# Minibinder substitutions against Transporter

The target is Transporter.

Target sequence: MSVYKIIELVGSSPTSWEEAAKLAVETASQSLKDLRVAEVKELDLKIEDGKVTAYRAKVSVSFKYEK

Starting minibinder sequence: SREREFREIVESAIREATAAAAHPVYAYQVKGDGRVTLRMLFPKGISEKEKEKALKYFLELIDLARDKFRKKGYKFSYKLEEKPGAYVARIRIQ

In silico complex, binder last:
């Protein structure tokens, strides 16, 4: 019996939020089944000594869970 | 609600975590009864050196979360395990 569950992912990138979200989803896809849509929920920046050091993205994904 | 409070604390810890070198992906699930699961996901084919860095960063995240929960008066315990493609912390907030 298959069900879909929601999990929150956070990815980061030194380059862009787009790359951060892509990395999060593609990494998760290697261990979670049947990711189809990821909703971008929040974006933020990590700042160190006045410089942006990371672009971070929180995305919500639905995945197929098999018992 | 208690679940929202716990989720906000977990998310605050994730926002403070350092991740520059490994570009880690965090996954999390939070329940109001105090069961929290944190994962650090890593790609297949990750080198042992990068995997060791991932563990170091994950432990730092766990420490940040523990400190934040304890400052709010909660007890925090966890079990750490490695699964294919992830480090997993199964946390109990009390």
């Amino acid at each position: 019996m298959s069900v879909y569950k929601i999990i929150e992912l956070v990815g980061s990138s030194p380059t862009s939020w787009e790359e951060a979200a892509k990395l999060a989803v593609e990494t998760a896809s290697q261990s979670l089944k049947d990711l189809r849509v990821a909703e971008v929920k929040e974006l933020d920046l990590k700042i160190e000594d006045g410089k942006v050091t990371a672009y971070r993205a929180k995305v919500s994904v639905s995945f197929k869970y098999e018992k | 609600s208690r679940e929202r409070e716990f989720r906000e604390i977990v998310e605050s810890a994730i926002r403070e975590a350092t991740a520059a070198a490994a570009h880690p992906v965090y996954a999390y699930q939070v329940k109001g009864d105090g069961r929290v699961t944190l994962r650090m996901l890593f790609p297949k084919g990750i080198s042992e050196k990068e995997k060791e860095k991932a563990l170091k960063y994950f432990l730092e995240l766990i420490d940040l979360a523990r400190d934040k929960f304890r400052k709010k008066g909660y007890k925090f315990s966890y079990k750490l395990e490695e699964k294919p493609g992830a480090y997993v912390a199964r946390i109990r907030i009390q």

Every structure and binding effect described here is computed, and none has been measured.

## Binder position 44 and the first helix

Changing binder lysine 44 to glutamate leaves predicted affinity about level. This loop position keeps its backbone hydrogen bond to target Gln30 but no longer rests against that residue. The positive charge appears dispensable, and the starting sequence remains the working design.

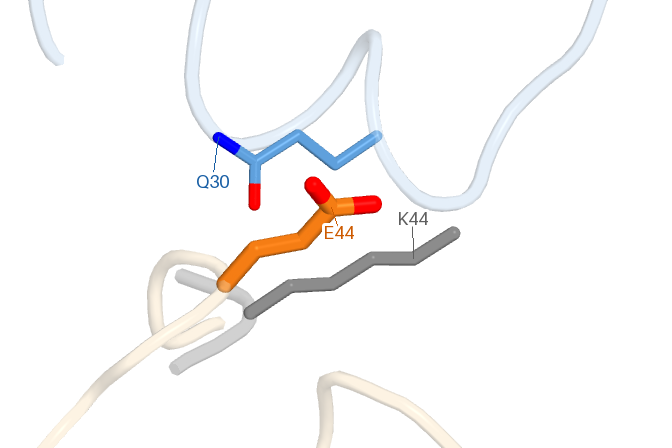
Lysine 44 to glutamate beside target Gln30, with the old side chain gray, the new one orange and target residues blue. Each close-up shows one of several predicted models, with close polar atoms joined by dashes; the description keeps to bonds found in a majority of the models.

Substituting arginine 15 to leucine, in the binder's first helix, also ranks about the same. Leucine gives up a salt bridge with target Glu42, retains the backbone hydrogen bond to target Arg56 and lies against that arginine. The new packing may offset the lost charge pair. Arg15 stays.

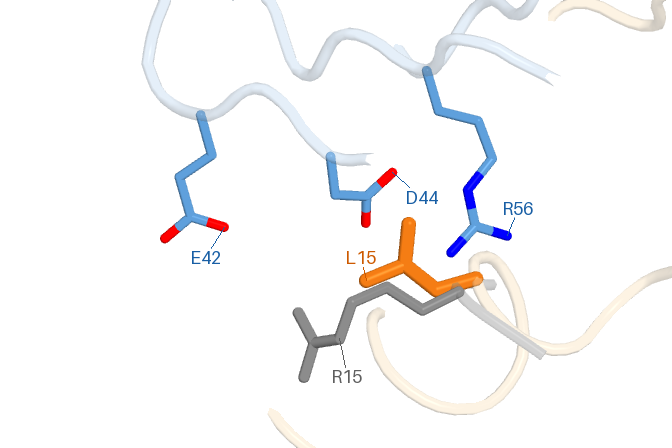
Arginine 15 to leucine, with target Glu42, Asp44 and Arg56.

## The first strand and surrounding positions

The variant taking alanine 27 to leucine ranks worse. Alanine sits on the binder's first strand against target Ile7, whereas the leucine variant cannot be placed reliably on the target. There may be too little room for a larger side chain, and alanine is retained.

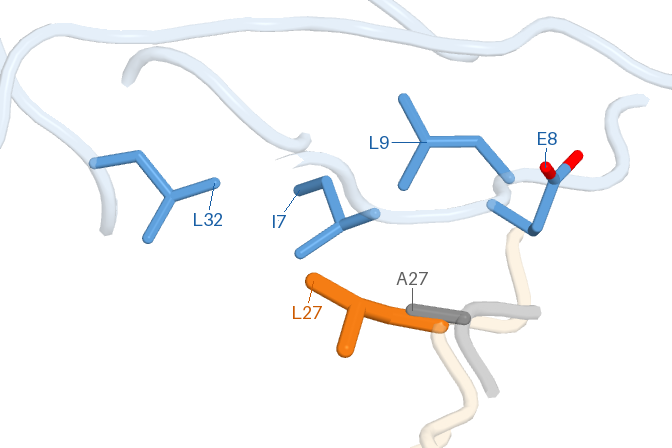
Alanine 27 to leucine, with target Ile7, Glu8, Leu9 and Leu32.

Combining glutamate 11 to glycine, alanine 19 to histidine, alanine 27 to leucine and proline 84 to alanine comes out behind in the prediction. No dependable binding arrangement emerges. Glycine removes a helix side chain that pairs with target Lys58, while binder loop positions 19 and 84 originally only graze the target. Leu27 is unfavorable alone and could suffice to explain the result. None is adopted.

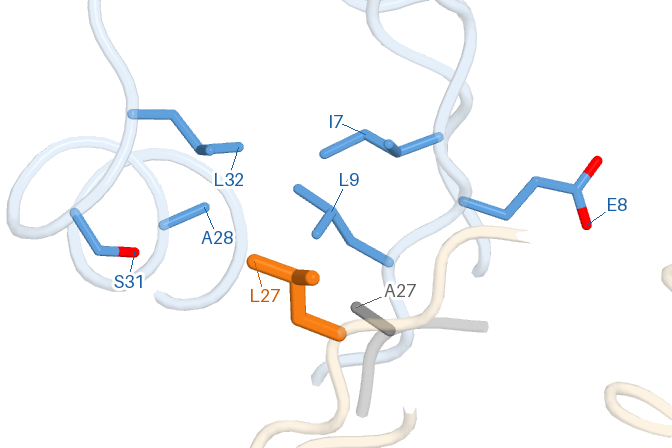
Alanine 27 to leucine in the combined variant, with target Ile7, Glu8, Leu9, Ala28, Ser31 and Leu32.

With tyrosine 26 changed to glutamine, the ranking is essentially unchanged. This strand position bonds to target Val10 backbone to backbone, which either residue can do, although binder His23 loses contact with target Pro14. The aromatic ring seems unnecessary here, but Tyr26 stays.

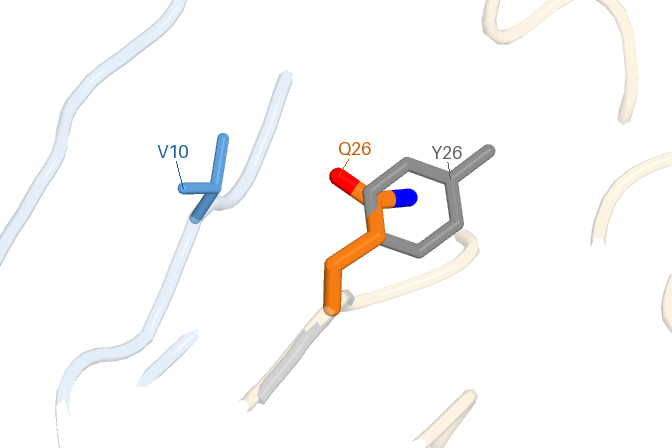
Tyrosine 26 to glutamine, with target Val10.

A variant carrying histidine 23 to serine, valine 25 to phenylalanine, alanine 27 to arginine and phenylalanine 42 to leucine ranks far worse. Its position on the target is uncertain. In the working design, His23 meets target Pro14, Val25 fits against target Leu23, Ala24 and Thr27, and Phe42 makes only marginal contact. Enlarging both 25 and 27 plausibly crowds the strand, but no single substitution can be blamed, and all are discarded.

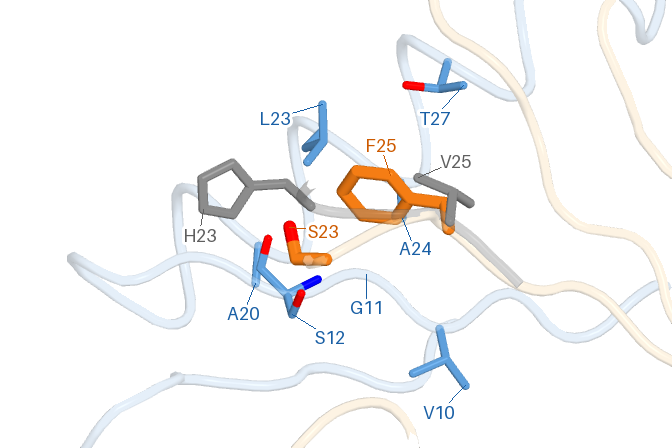
Valine 25 to phenylalanine and histidine 23 to serine, laid onto the earlier design's pose, with target residues including Leu23, Ala24 and Thr27.

## Charged binder positions 44 and 11

Changing lysine 44 to arginine makes no appreciable difference to the ranking. Arginine keeps the existing hydrogen bond to target Gln30 and exchanges packing for a further bond to that residue's backbone. The exchange appears even, so lysine remains.

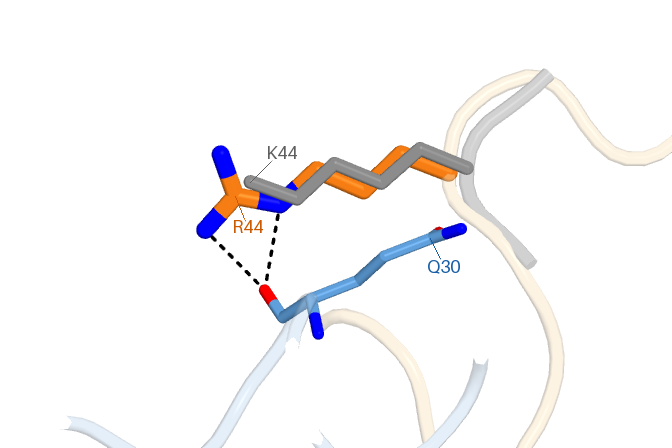
Lysine 44 to arginine, with target Gln30.

Predicted affinity rises with glutamate 11 to aspartate. Both acids form a salt bridge with target Lys58 and lie near the like charge of target Glu42, but the shorter aspartate also fits against Lys58. This closer fit may explain the gain, despite binder Lys44 losing its packing with target Gln30. Asp11 enters the working design.

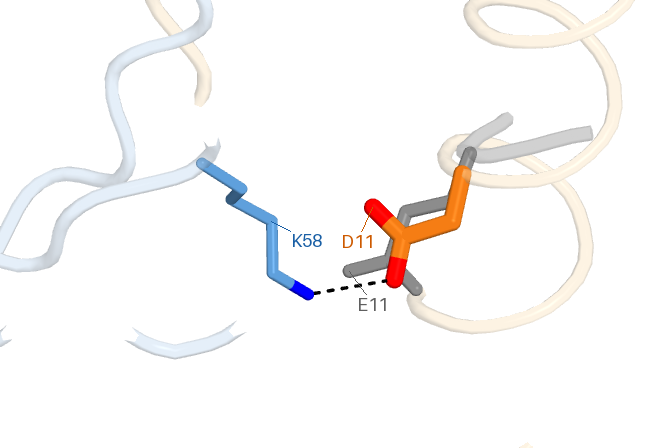
Glutamate 11 to aspartate, with target Lys58.

Taking aspartate 11 to tryptophan ranks about level with this new working design. The large ring replaces both the salt bridge and the nearby repulsion with packing across target Val10, Glu42 and Lys58. Surface contact can apparently stand in for charge pairing here. Asp11 is kept.

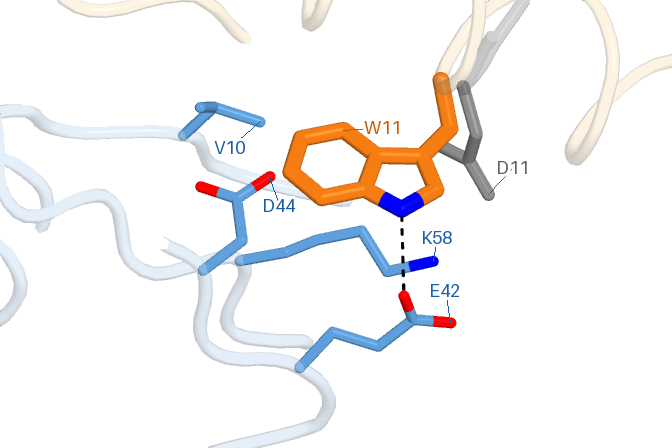
Aspartate 11 to tryptophan, with target Val10, Glu42, Asp44 and Lys58.

## The binder's loops and second strand

The proline 24 to leucine variant is predicted to bind much more tightly. Proline only brushes target residues 10 to 12, and leucine makes no consistent target contact, so the effect is probably indirect. Binder Ile14 and Ala17 gain backbone hydrogen bonds to target Arg56, Val25 shifts from target Leu23 to Leu9, and His23 leaves target Pro14. Removing proline's backbone constraint may let the loop and adjoining strand settle differently. Leu24 is carried forward.

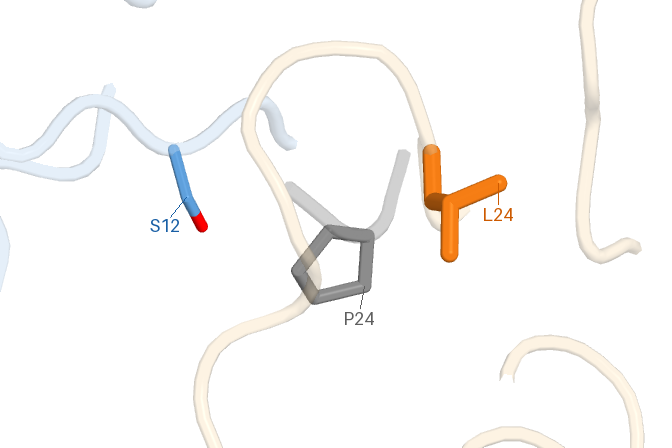
Proline 24 to leucine, with target Ser12.

With alanine 21 changed to valine, predicted affinity falls sharply. Alanine in this loop scarcely reaches target Ser12, and the valine variant has no trustworthy docking. The contacts do not explain the loss, though a branched side chain might distort the loop. Ala21 stays.

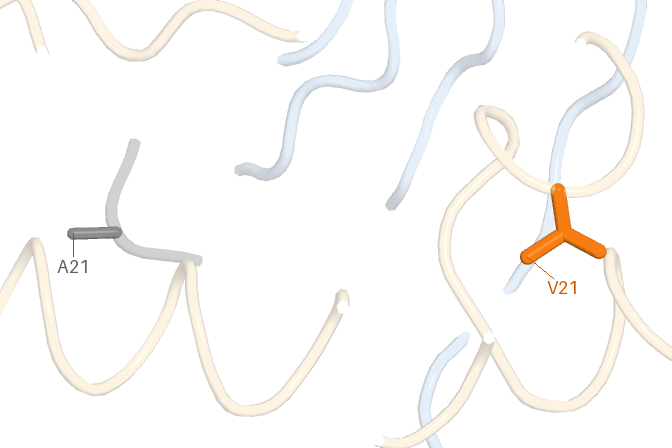
Alanine 21 to valine, laid onto the earlier design's pose, with no target residue close enough to draw.

Together, alanine 17 to leucine, alanine 20 to glutamine, leucine 41 to phenylalanine and lysine 44 to histidine come out ahead in the prediction. On the second strand, Phe41 extends leucine's contact with target Ala28 to Ile7, Leu9, Ser31 and Leu32, a largely nonpolar patch suited to an aromatic ring. Gln20 lies against target Ser12 and Lys46, where alanine hardly reached. His44 adds packing and hydrogen bonding at target Gln30 and a bond to Ser31. Leu17 keeps the backbone bond to target Lys46 but loses that to Arg56. Elsewhere, target Leu9 now meets binder Ala27 instead of Val25. The gain belongs to the group, and all four join the working design.

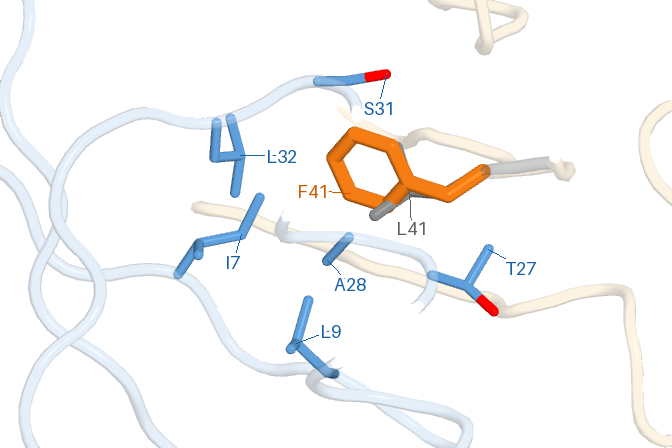
Leucine 41 to phenylalanine, with target Ile7, Leu9, Thr27, Ala28, Ser31 and Leu32.

## Side chains along the binder's strands

The modelled interface deteriorates markedly with glutamine 29 to leucine. Glutamine on the first strand touches target Ile7 and Phe63, while leucine keeps only Ile7. Binder Pro43 also separates from target Thr27, and His44 loses its bond to target Ser31. Glutamine's reach may matter more than added hydrophobicity, and it is retained.

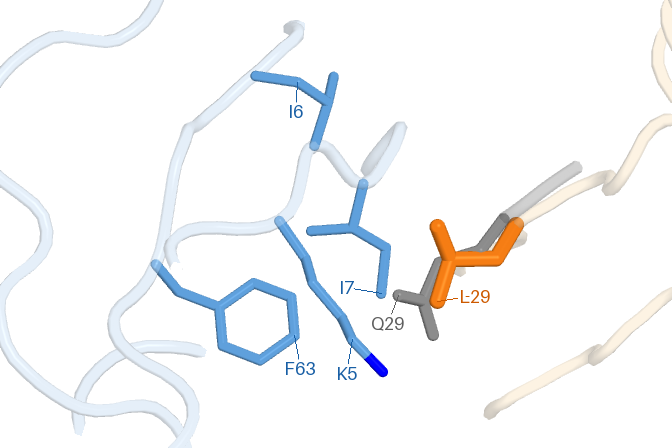
Glutamine 29 to leucine, with target Lys5, Ile6, Ile7 and Phe63.

Changing tyrosine 26 to valine ranks worse. The backbone pairing with target Val10 survives, but binder Ile14, Pro43 and His44 lose links to target Arg56, Thr27 and Ser31, respectively. Binder Gln29 and Arg39 gain contacts with target Ile6 and Ile7, suggesting a shifted seating. Since glutamine was tolerated in the starting design, valine's short, branched shape is a likelier cause than the missing ring. Tyr26 stays.

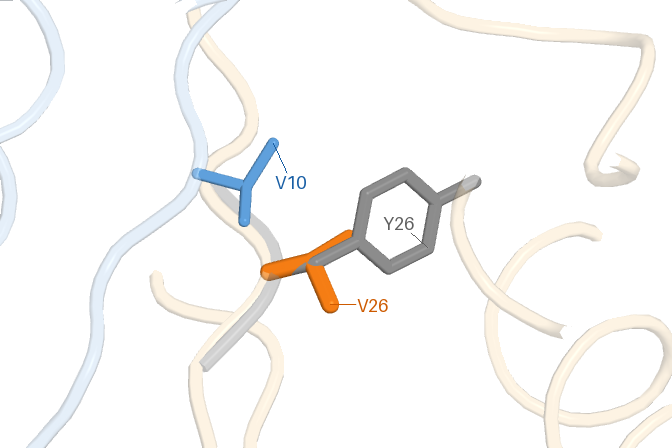
Tyrosine 26 to valine, with target Val10.

The phenylalanine 41 to histidine variant is predicted to bind more weakly. The smaller, more polar ring holds target Ala28 and Leu32 but releases Ile7, Leu9 and Ser31. Binder Arg39 picks up target Ile7, while His44 loses its bond to target Ser31. The patch appears to prefer a larger nonpolar ring, so Phe41 is kept.

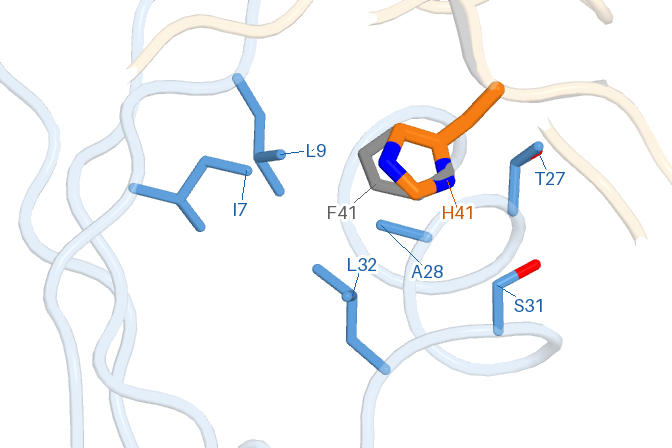
Phenylalanine 41 to histidine, with target Ile7, Leu9, Thr27, Ala28, Ser31 and Leu32.

Combining tyrosine 28 to arginine, phenylalanine 41 to tyrosine, histidine 44 to glutamine and glycine 85 to phenylalanine falls far behind in the prediction. The complex cannot be modelled with confidence. Tyr28 normally pairs with and leans on target Glu8 and hydrogen-bonds to Lys58, which arginine might repel. Tyr41 would bring a hydroxyl to the nonpolar patch, Gln44 could disturb the bonds to target Gln30 and Ser31, and Phe85 adds bulk where glycine skirts that serine. These effects cannot be separated, and the working design stands.

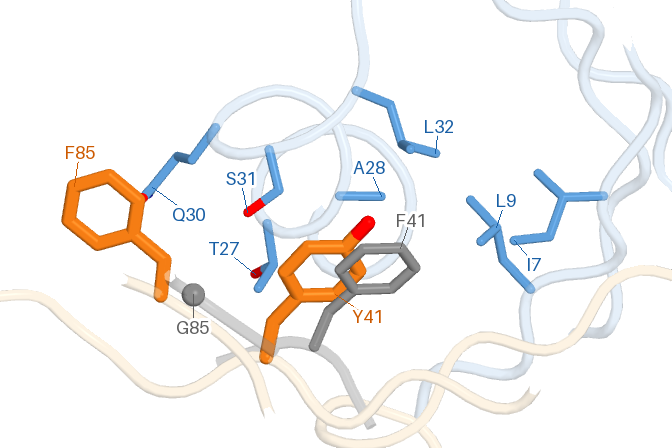
Phenylalanine 41 to tyrosine and glycine 85 to phenylalanine, laid onto the earlier design's pose, with target residues including Ile7, Leu9, Ser31 and Leu32.

## The resulting design

The best design carries Asp11, Leu17, Gln20, Leu24, Phe41 and His44. It ranks far better than the start, and its interface is predicted with confidence.

Final sequence: SREREFREIVDSAIRELTAQAAHLVYAYQVKGDGRVTLRMFFPHGISEKEKEKALKYFLELIDLARDKFRKKGYKFSYKLEEKPGAYVARIRIQ

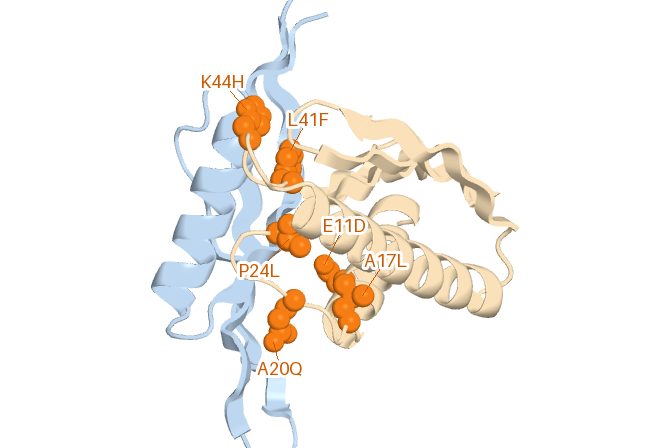
The final complex, with the target pale blue, the binder pale orange and side chains differing from the start as orange spheres.

## What the target wants from a binder

The predictions favor a strand paired through the backbones of binder positions 26 and 28 with target Val10 and Glu8. They favor alanine at 27 against target Ile7 and Leu9, glutamine at 29 reaching target Phe63, and phenylalanine at 41 covering the nonpolar patch. Val25 and Tyr28 also carry the interface, although neither is varied alone.

In the binder's helix, aspartate or tryptophan suits position 11 beside target Lys58, and position 15 accepts arginine or leucine. In the loops, leucine is strongly preferred to proline at 24, probably for conformational reasons. Position 44, beside target Gln30, tolerates either charge, while His44, Leu17 and Gln20 are supported only as a group with Phe41.

The predictions disfavor added bulk at 27, valine at 21 or 26, leucine at 29 and histidine at 41.